The target is the cell fate regulator YlbF, of the YheA/YmcA/DUF963 family.

Target sequence: MSIDKGLSKYDPHKIAEAKMEAIVNYRNAKRMFNQLTRQKDECEKSKYLHYRFFSNEKNSVEDAKAKSRVNDEVTDFNKLLDDAEQLMDEMFAQLDRITTKIELMSDANATMRAEMKLGGLTP

Starting binder: MLSKKVKKIQKELAKLKKAVAKAAASSSSSSSSKSSLKKAVKKLQKEIKEVLKELSDSDDDLAVKLFALAFDLIKLKPKIV

A model of the two together, with the target as the first chain:
């Protein structure tokens, strides 16, 4: 028998729990993305100061800026930020999908109740 | 079957968290140890992606768990550096 998949989809407690977990996931990922952005900015400034004032090479302001942007540690942060942003987008899409399911279920139930009331009150 | 795969990923992540914590507690760790940990993170990210592709529309509970595990993996990456 195919099943309970239709009935499983409409278990309000399971969908509500999934939505709550999806919200927490997205908020945590957004917080992490913001923290990583600040950490990347701090790393880039630290590398700029190194290249500008403390390296064995003479670097102009523009040379130090360019070297800090392509520094391996800064580039590694950018890779982490790309991963975190993709995860945030996927988590948001999942949250949006769950929210849409809940809204469609709610609209269908409200329509069904309204049609039942009209059927009971009118011919 | 998919719940079993998710539990396997959870166990692997727990082992990886322990390994990363041990490496971070050392004041320095070898570059070969860091490389091994980075490979383990990448492998587990790939496993999560593969299980996500196997989910149906009715597996929202498993999907959100897998996304939480993916988040934990990204959190581990800066600790290996």
């Amino acid at each position: 028998m195919s099943i309970d998949k239709g009935l499983s989809k409409y278990d309000p407690h399971k969908i509500a729990e999934a939505k709550m977990e999806a919200i927490v996931n997205y908020r945590n990922a957004k917080r992490m993305f913001n923290q990583l952005t600040r950490q990347k900015d701090e790393c880039e400034k630290s590398k700029y100061l190194h290249y500008r004032f403390f390296s064995n090479e003479k670097n102009s302001v523009e040379d130090a800026k360019a070297k800090s942007r392509v520094n391996d540690e800064v580039t590694d942060f950018n890779k982490l930020l790309d991963d975190a942003e993709q995860l945030m987008d996927e988590m948001f899409a999942q949250l949006d999908r769950i929210t849409t399911k809940i809204e469609l279920m709610s609209d269908a139930n409200a329509t069904m109740r309204a049609e039942m009331k009209l059927g009971g009150l009118t011919p | 079957m998919l719940s079993k795969k998710v539990k396997k990923i959870q166990k692997e992540l727990a082992k990886l968290k322990k390994a990363v914590a041990k490496a971070a507690a050392s004041s320095s760790s070898s570059s070969s140890s860091k490389s091994s940990l980075k490979k383990a993170v990448k492998k587990l990210q790939k496993e999560i992606k593969e299980v996500l592709k196997e989910l149906s529309d009715s597996d929202d509970d498993l999907a959100v768990k897998l996304f939480a595990l993916a988040f934990d993996l990204i959190k581990l990456k800066p600790k290996i550096v």

Nothing here is measured: every structure and every effect on binding is a model's prediction.

Problem: Should I expect the binder mutations K49T/A63S/V64H/F71W to leave binding intact, or change it?

Solution: Change it, much for the worse, by prediction. In the starting design, V64 and F71 sit on the binder's third helix, against target E21 and A22 and target N28, A29, M32 and L87, respectively. K49 and A63 only graze the target. Larger rings may crowd the interface, but the variant has no reliable pose to confirm this.

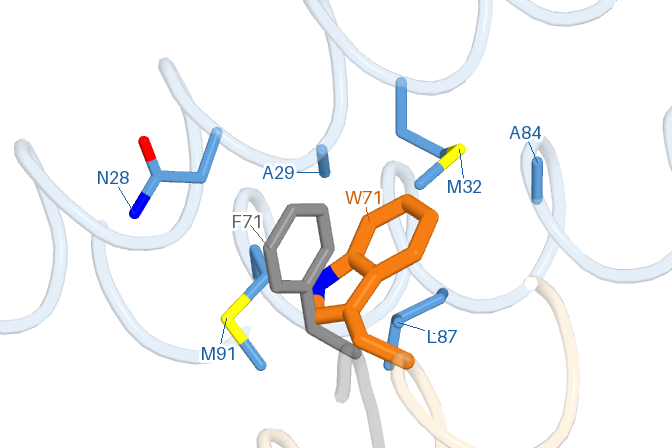
F71W near target N28, A29, M32 and L87, with the old side chain gray, the new one orange and target residues blue. The close-ups each come from a single predicted structure, whose polar contacts are dashed; a bond that most other predictions lack is treated as absent in the text.

Problem: Is there any binding benefit from K49Q/A63P/F71I/K75G?

Solution: None. It is a large predicted liability, with no dependable placement on the target. Binder K49, A63 and K75 have only marginal contacts to lose, but proline and glycine both tend to destabilize helices. They may undermine the third helix, so I71 cannot be judged separately.

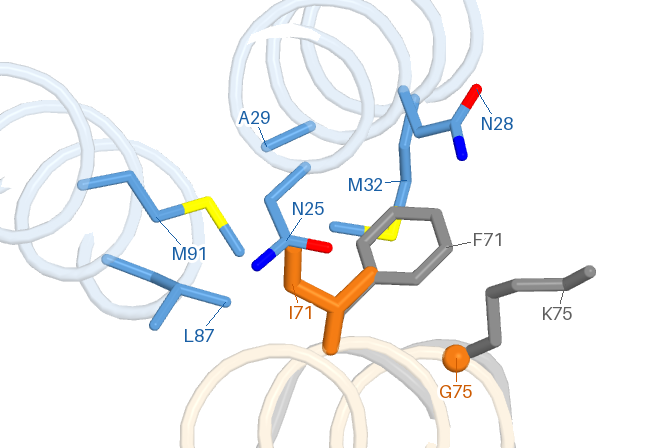
F71I and K75G laid onto the earlier pose, near target N28, A29, M32 and L87.

Problem: Tag the S58G/D60Y/V64D/F71V variant as better, worse or tie.

Solution: A predicted tie, in a different pose. Binder D60 originally hydrogen-bonds to target Q94 and forms a salt bridge with K101, whereas Y60 lies against target N25, N28, L87 and M91. Binder D64 moves to target M32, and V71 to target Q39 and F77. The new arrangement apparently compensates for the old, and the starting design remains the running best.

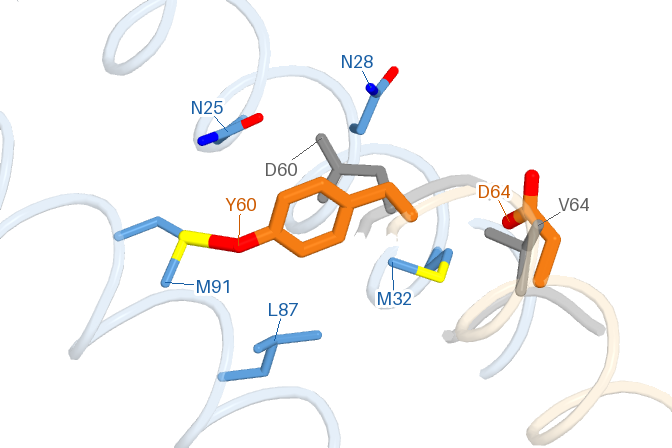
D60Y and V64D near target N25, N28, M32, L87 and M91, with the old binder laid onto the new pose.

Problem: Is A70F/F71Y an upgrade over the running best for binding?

Solution: No, it is a predicted downgrade. Binder position 70 still touches target L87, and Y71 keeps the same partners as F71. The contacts do not explain the loss, though the added bulk or a hydroxyl in largely nonpolar surroundings could be costly.

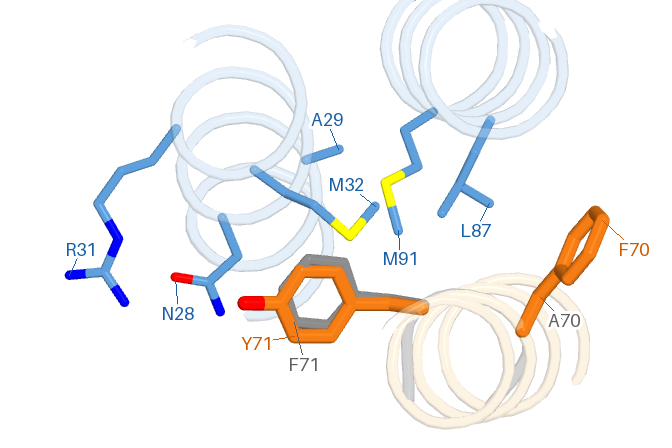
F71Y and A70F beside target N28, A29, M32 and L87.

Problem: How would S58A/D60N/F67P/F71Y change the interaction with the target?

Solution: Its predicted strength would hardly change, although the pose does. Binder F67 originally lies along target L87, E90, M91 and Q94. Now positions 60, 67 and 71 all lack steady contact, while A58, in the binder's loop, meets target R97. Proline may disturb the helix, and these contacts leave the tie unexplained. The variant is not kept.

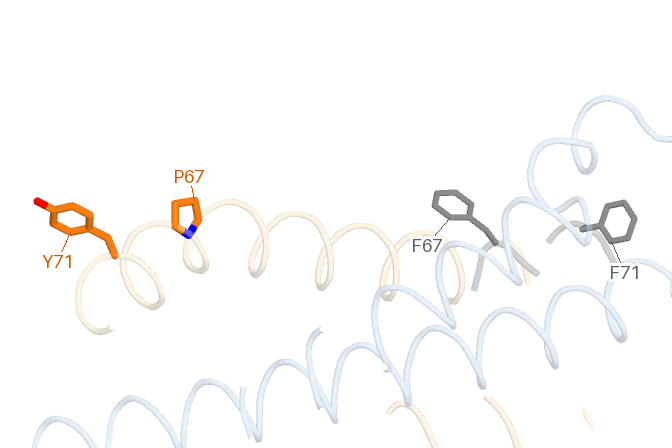
F67P and F71Y, with the old binder laid onto the new pose and no target residue close enough to draw.

Problem: Should I expect L52F/K53R to preserve binding, or change it?

Solution: Change it, for the worse, in the model. Both positions lie on the binder's second helix, and neither holds a steady target contact before or after. Binder F71 loses its contact with target N28, which suggests an indirect effect on how the helices sit.

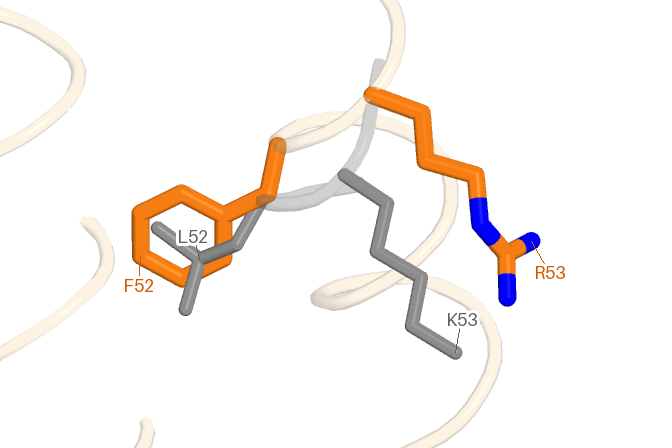
L52F and K53R, with no target residue close enough to draw.

Problem: Does D60T/K65Y/I74N/K75W bring any binding benefit?

Solution: None. The predicted loss is large, and no trustworthy pose emerges. T60 cannot keep the salt bridge to target K101, and N74 puts a polar amide where isoleucine meets target M32, D83 and L87. Either could matter, as could the new aromatics at binder positions 65 and 75, which previously only brush the target.

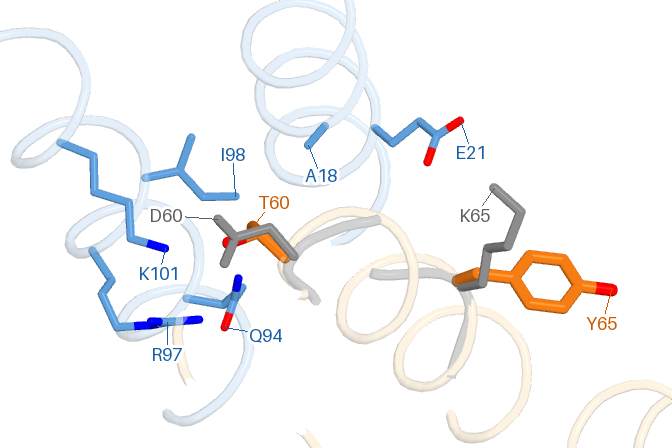
D60T and K65Y laid onto the earlier pose, near target E21, Q94, I98 and K101.

Problem: Which tag fits K49H/D60E/F67T/P78I: better, worse or tie?

Solution: Tie, as computed. The longer binder E60 forms salt bridges with both target R97 and K101, and I78 adds target M32 and L36 to proline's contact with L80. Meanwhile, binder T67 keeps target M91 and hydrogen-bonds to Q94, but gives up L87 and E90. Gains and losses may cancel, and the starting design stays.

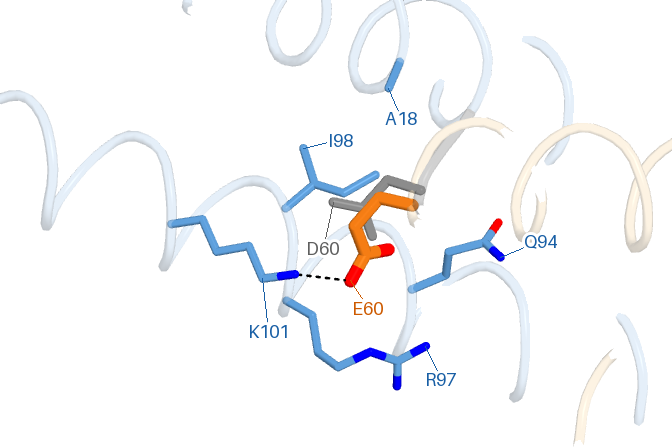
D60E near target Q94, R97, I98 and K101.

Problem: Is L52F/I74M/K77M/P78L an upgrade over the running best?

Solution: Yes, it is a predicted upgrade, and all four mutations carry forward. Binder M74 keeps isoleucine's partners and adds target A84, while L78 extends beyond target L80 to M32 and L36. Binder M77 gives up the salt bridge to target D83, and F52 still has no steady contact. Fuller coverage of the nonpolar surface between the target's helices plausibly outweighs the lost charge pair, though no mutation is tested alone.

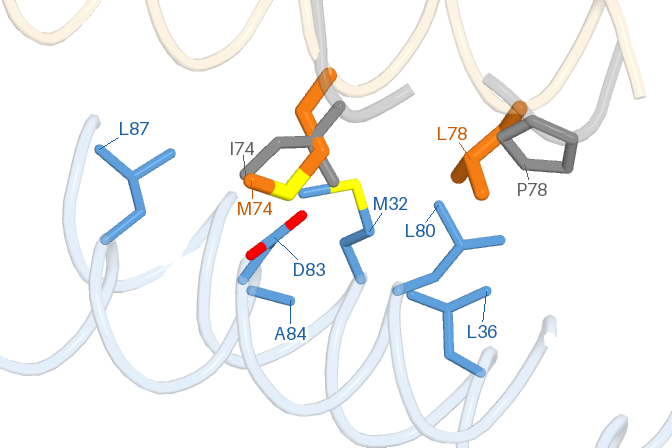
I74M and P78L against target M32, L36, L80, A84 and L87.

Problem: How would Q45T/F71V change the interaction with the target?

Solution: It would strengthen it, the model predicts, and the variant becomes the running best. The pose shifts. Binder T45 meets target D83 and L87, where glutamine has no steady contact, and V71 trades target A29 for N25 while keeping N28 and M32. On the binder's second helix, K38 gains a salt bridge to target D76 and I48 reaches target L87, although binder D60 loses its hydrogen bond to target Q94. The two smaller side chains may together let both helices settle against the target.

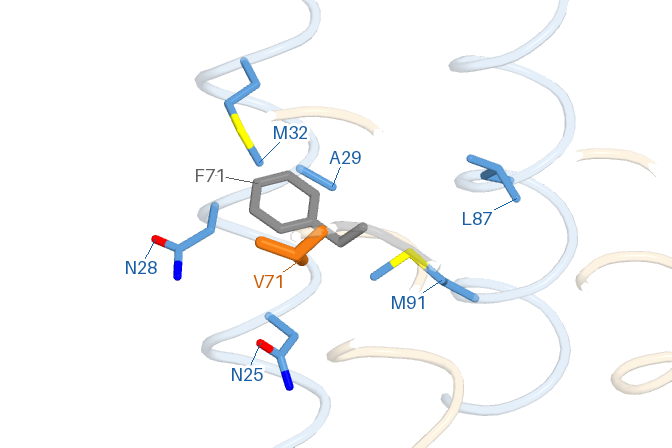
F71V near target N25, N28, A29 and M32.

Problem: Should I expect D60Y/V81L to leave binding intact, or alter it?

Solution: Leave it intact, by prediction, so neither mutation is kept. Binder Y60 swaps salt bridges with target R97 and K101 for contacts with K9, I15 and I98 and a hydrogen bond to the S8 backbone. At the binder's tail, L81 adds target D76 and L80 to F77. Aromatic packing may make up for the lost charge pairing.

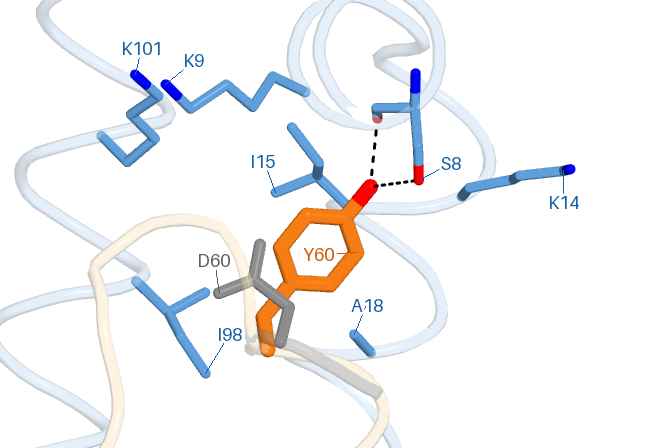
D60Y among target S8, K9, I15, I98 and K101.

Problem: Any binding benefit from K53R/V81L?

Solution: No predicted benefit, and no harm. Binder R53 keeps the positive charge and the salt bridge that lysine now makes with target E90. Binder L81 again spreads across target D76, F77 and L80, so extra contact at the tail seems to count for little. The running best stands.

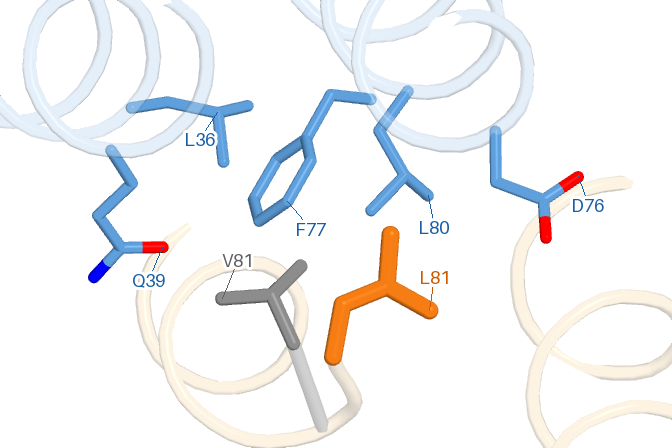
V81L beside target D76, F77 and L80.

Problem: Tag V41I/A70M/V71W/V81Y as better, worse or tie.

Solution: Worse, by a wide predicted margin. Binder M70 and Y81 gain neighbors and I41 stays peripheral, but W71 retains only target N28, losing N25 and M32. The salt bridge from binder K38 to target D76 also goes, though others form. Extra bulk at positions 70 and 71 may disturb the seating of both helices.

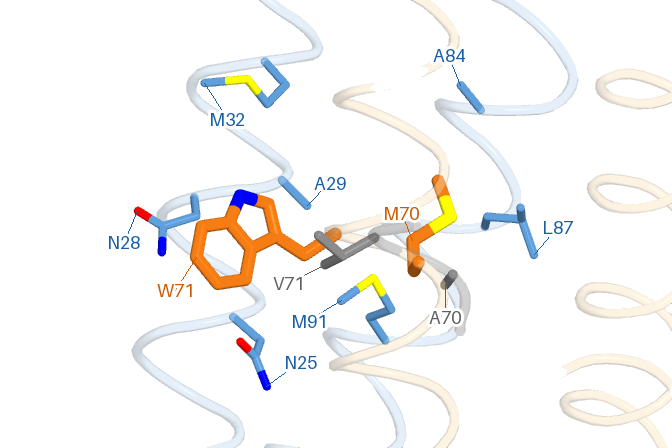
V71W and A70M near target N28, M32, A84, L87 and M91.

Problem: Is D57E/D60G/A63R/L78F an upgrade for binding?

Solution: No, it is a steep predicted downgrade, with a different pose. Binder D57 and D60 both engage target R97 and K101 in the running best, but E57 and G60 hold no steady contact. Binder F78 leaves target M32, Q35 and L36 for L87, E90 and M91, and R63 hydrogen-bonds to target Q39. These new contacts appear to be a poor substitute.

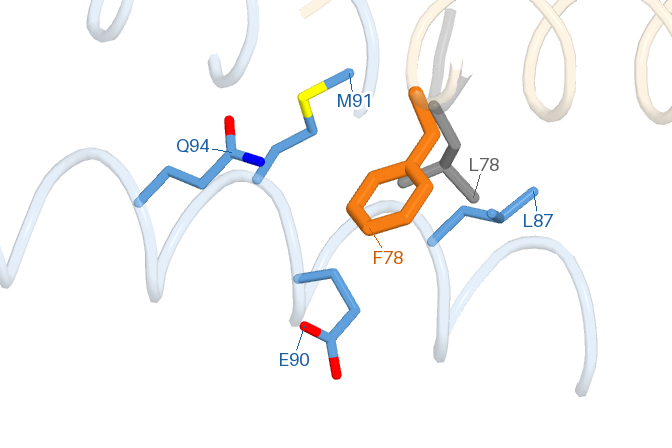
L78F near target L87, E90, M91 and Q94, with the old binder laid onto the new pose.

Problem: How would F52L/M74I change the interaction?

Solution: Restoring these two starting residues would weaken it, according to the model. In the running best, binder F52 covers target E90, M91 and Q94, whereas leucine reaches only E90. Binder I74 gains target L87 but loses methionine's contacts with F33 and M88. Reach probably matters at one or both sites, and the shifted pose gives F52 a role it lacks earlier.

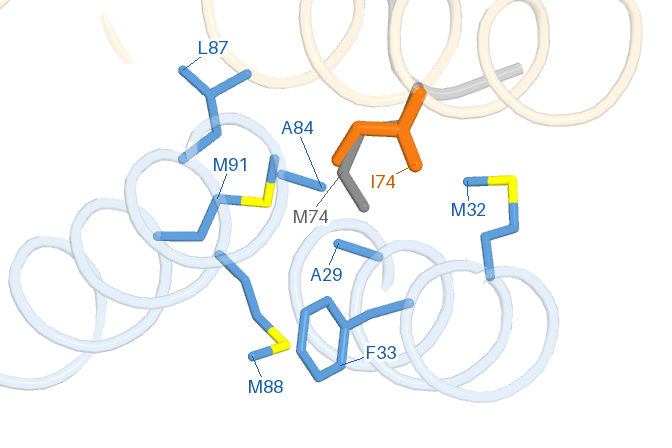
M74I among target A29, M32, F33, A84, L87 and M88.

Problem: Should I expect D60R/V64L/V71W/L78Q to maintain binding, or change it?

Solution: Change it, with a large predicted loss. Binder R60 abandons the like-charged target R97 and K101 for A18. Binder L64 keeps valine's partners, W71 trades target N25 for A29, and Q78 hydrogen-bonds to target Q35 while placing a polar group beside M32 and L36. Charge reversal, crowding and lost nonpolar character could all contribute.

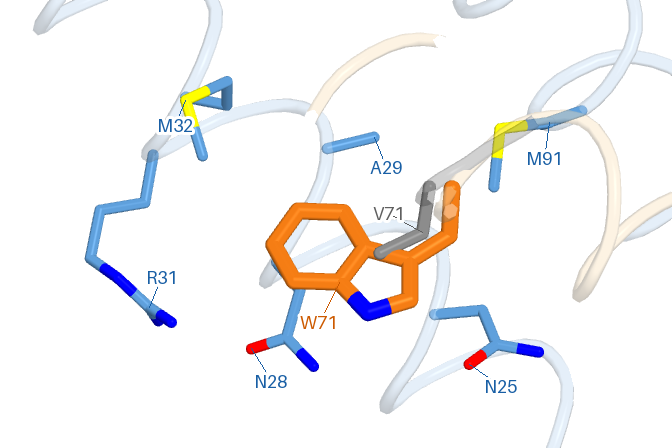
V71W near target N25, N28, A29 and M32.

Problem: Is there any binding benefit from D57I/D60E/F67A/M74W?

Solution: None. It is a major predicted liability. Binder F67 spans target A22, N25, M91, Q94 and L95, while alanine keeps only N25 and M91. Binder W74 trades target F33 for L87, and I57 and E60 retain target K101 but lose the salt bridges to R97. Removing a central ring while forcing a larger one into position 74 may spoil the fit.

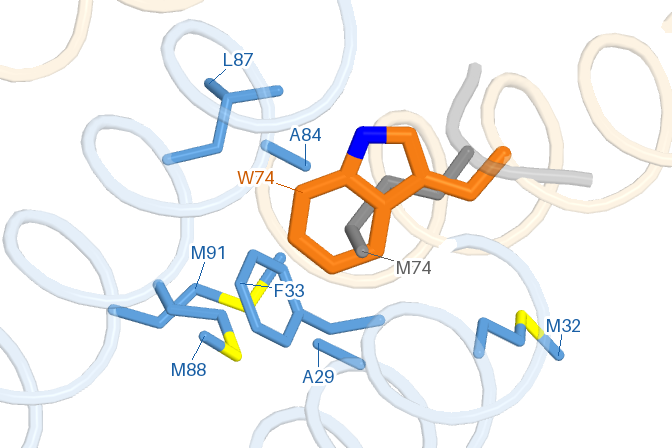
M74W among target A29, M32, F33, A84, L87 and M88.

The best design overall carries Q45T/L52F/F71V/I74M/K77M/P78L. It has a confidently modelled interface and is predicted to bind far better than the start.

Final binder: MLSKKVKKIQKELAKLKKAVAKAAASSSSSSSSKSSLKKAVKKLTKEIKEVFKELSDSDDDLAVKLFALAVDLMKLMLKIV

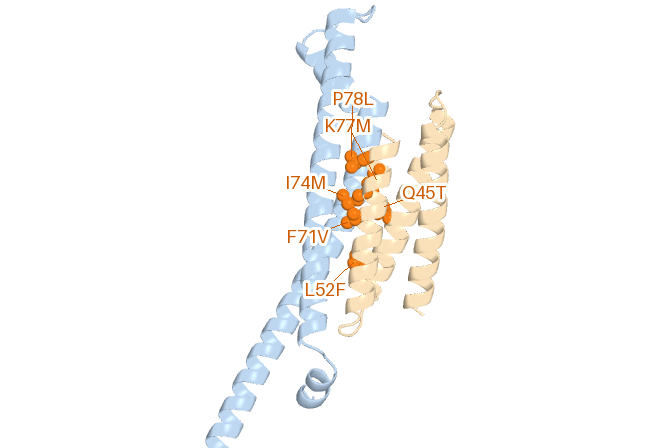
The final complex, with the target pale blue, the binder pale orange and side chains that differ from the start as orange spheres.

For this target, the predictions favor a largely nonpolar third helix, supported by the second. Binder position 74 suits a long, flexible methionine reaching target F33 and M88, and position 78 a leucine against target M32 and L36, with M77 alongside. Compact V71 sits by target N25, N28 and M32, while F67 and F52 flank target M91 and Q94. Binder T45 and I48 cover target L87.

Around this core, the favored design pairs binder K38 with target D76, binder K53 with target E90, and binder D57 and D60 with the basic patch at target R97 and K101. Position 60 has some latitude, since tyrosine finds other contacts there.

The predictions discourage tryptophan at 71 or 74, bulk at 70, a polar residue at 74 or 78, alanine at 67 and a positive charge at 60. All of these preferences are inferred from mutations made in combination.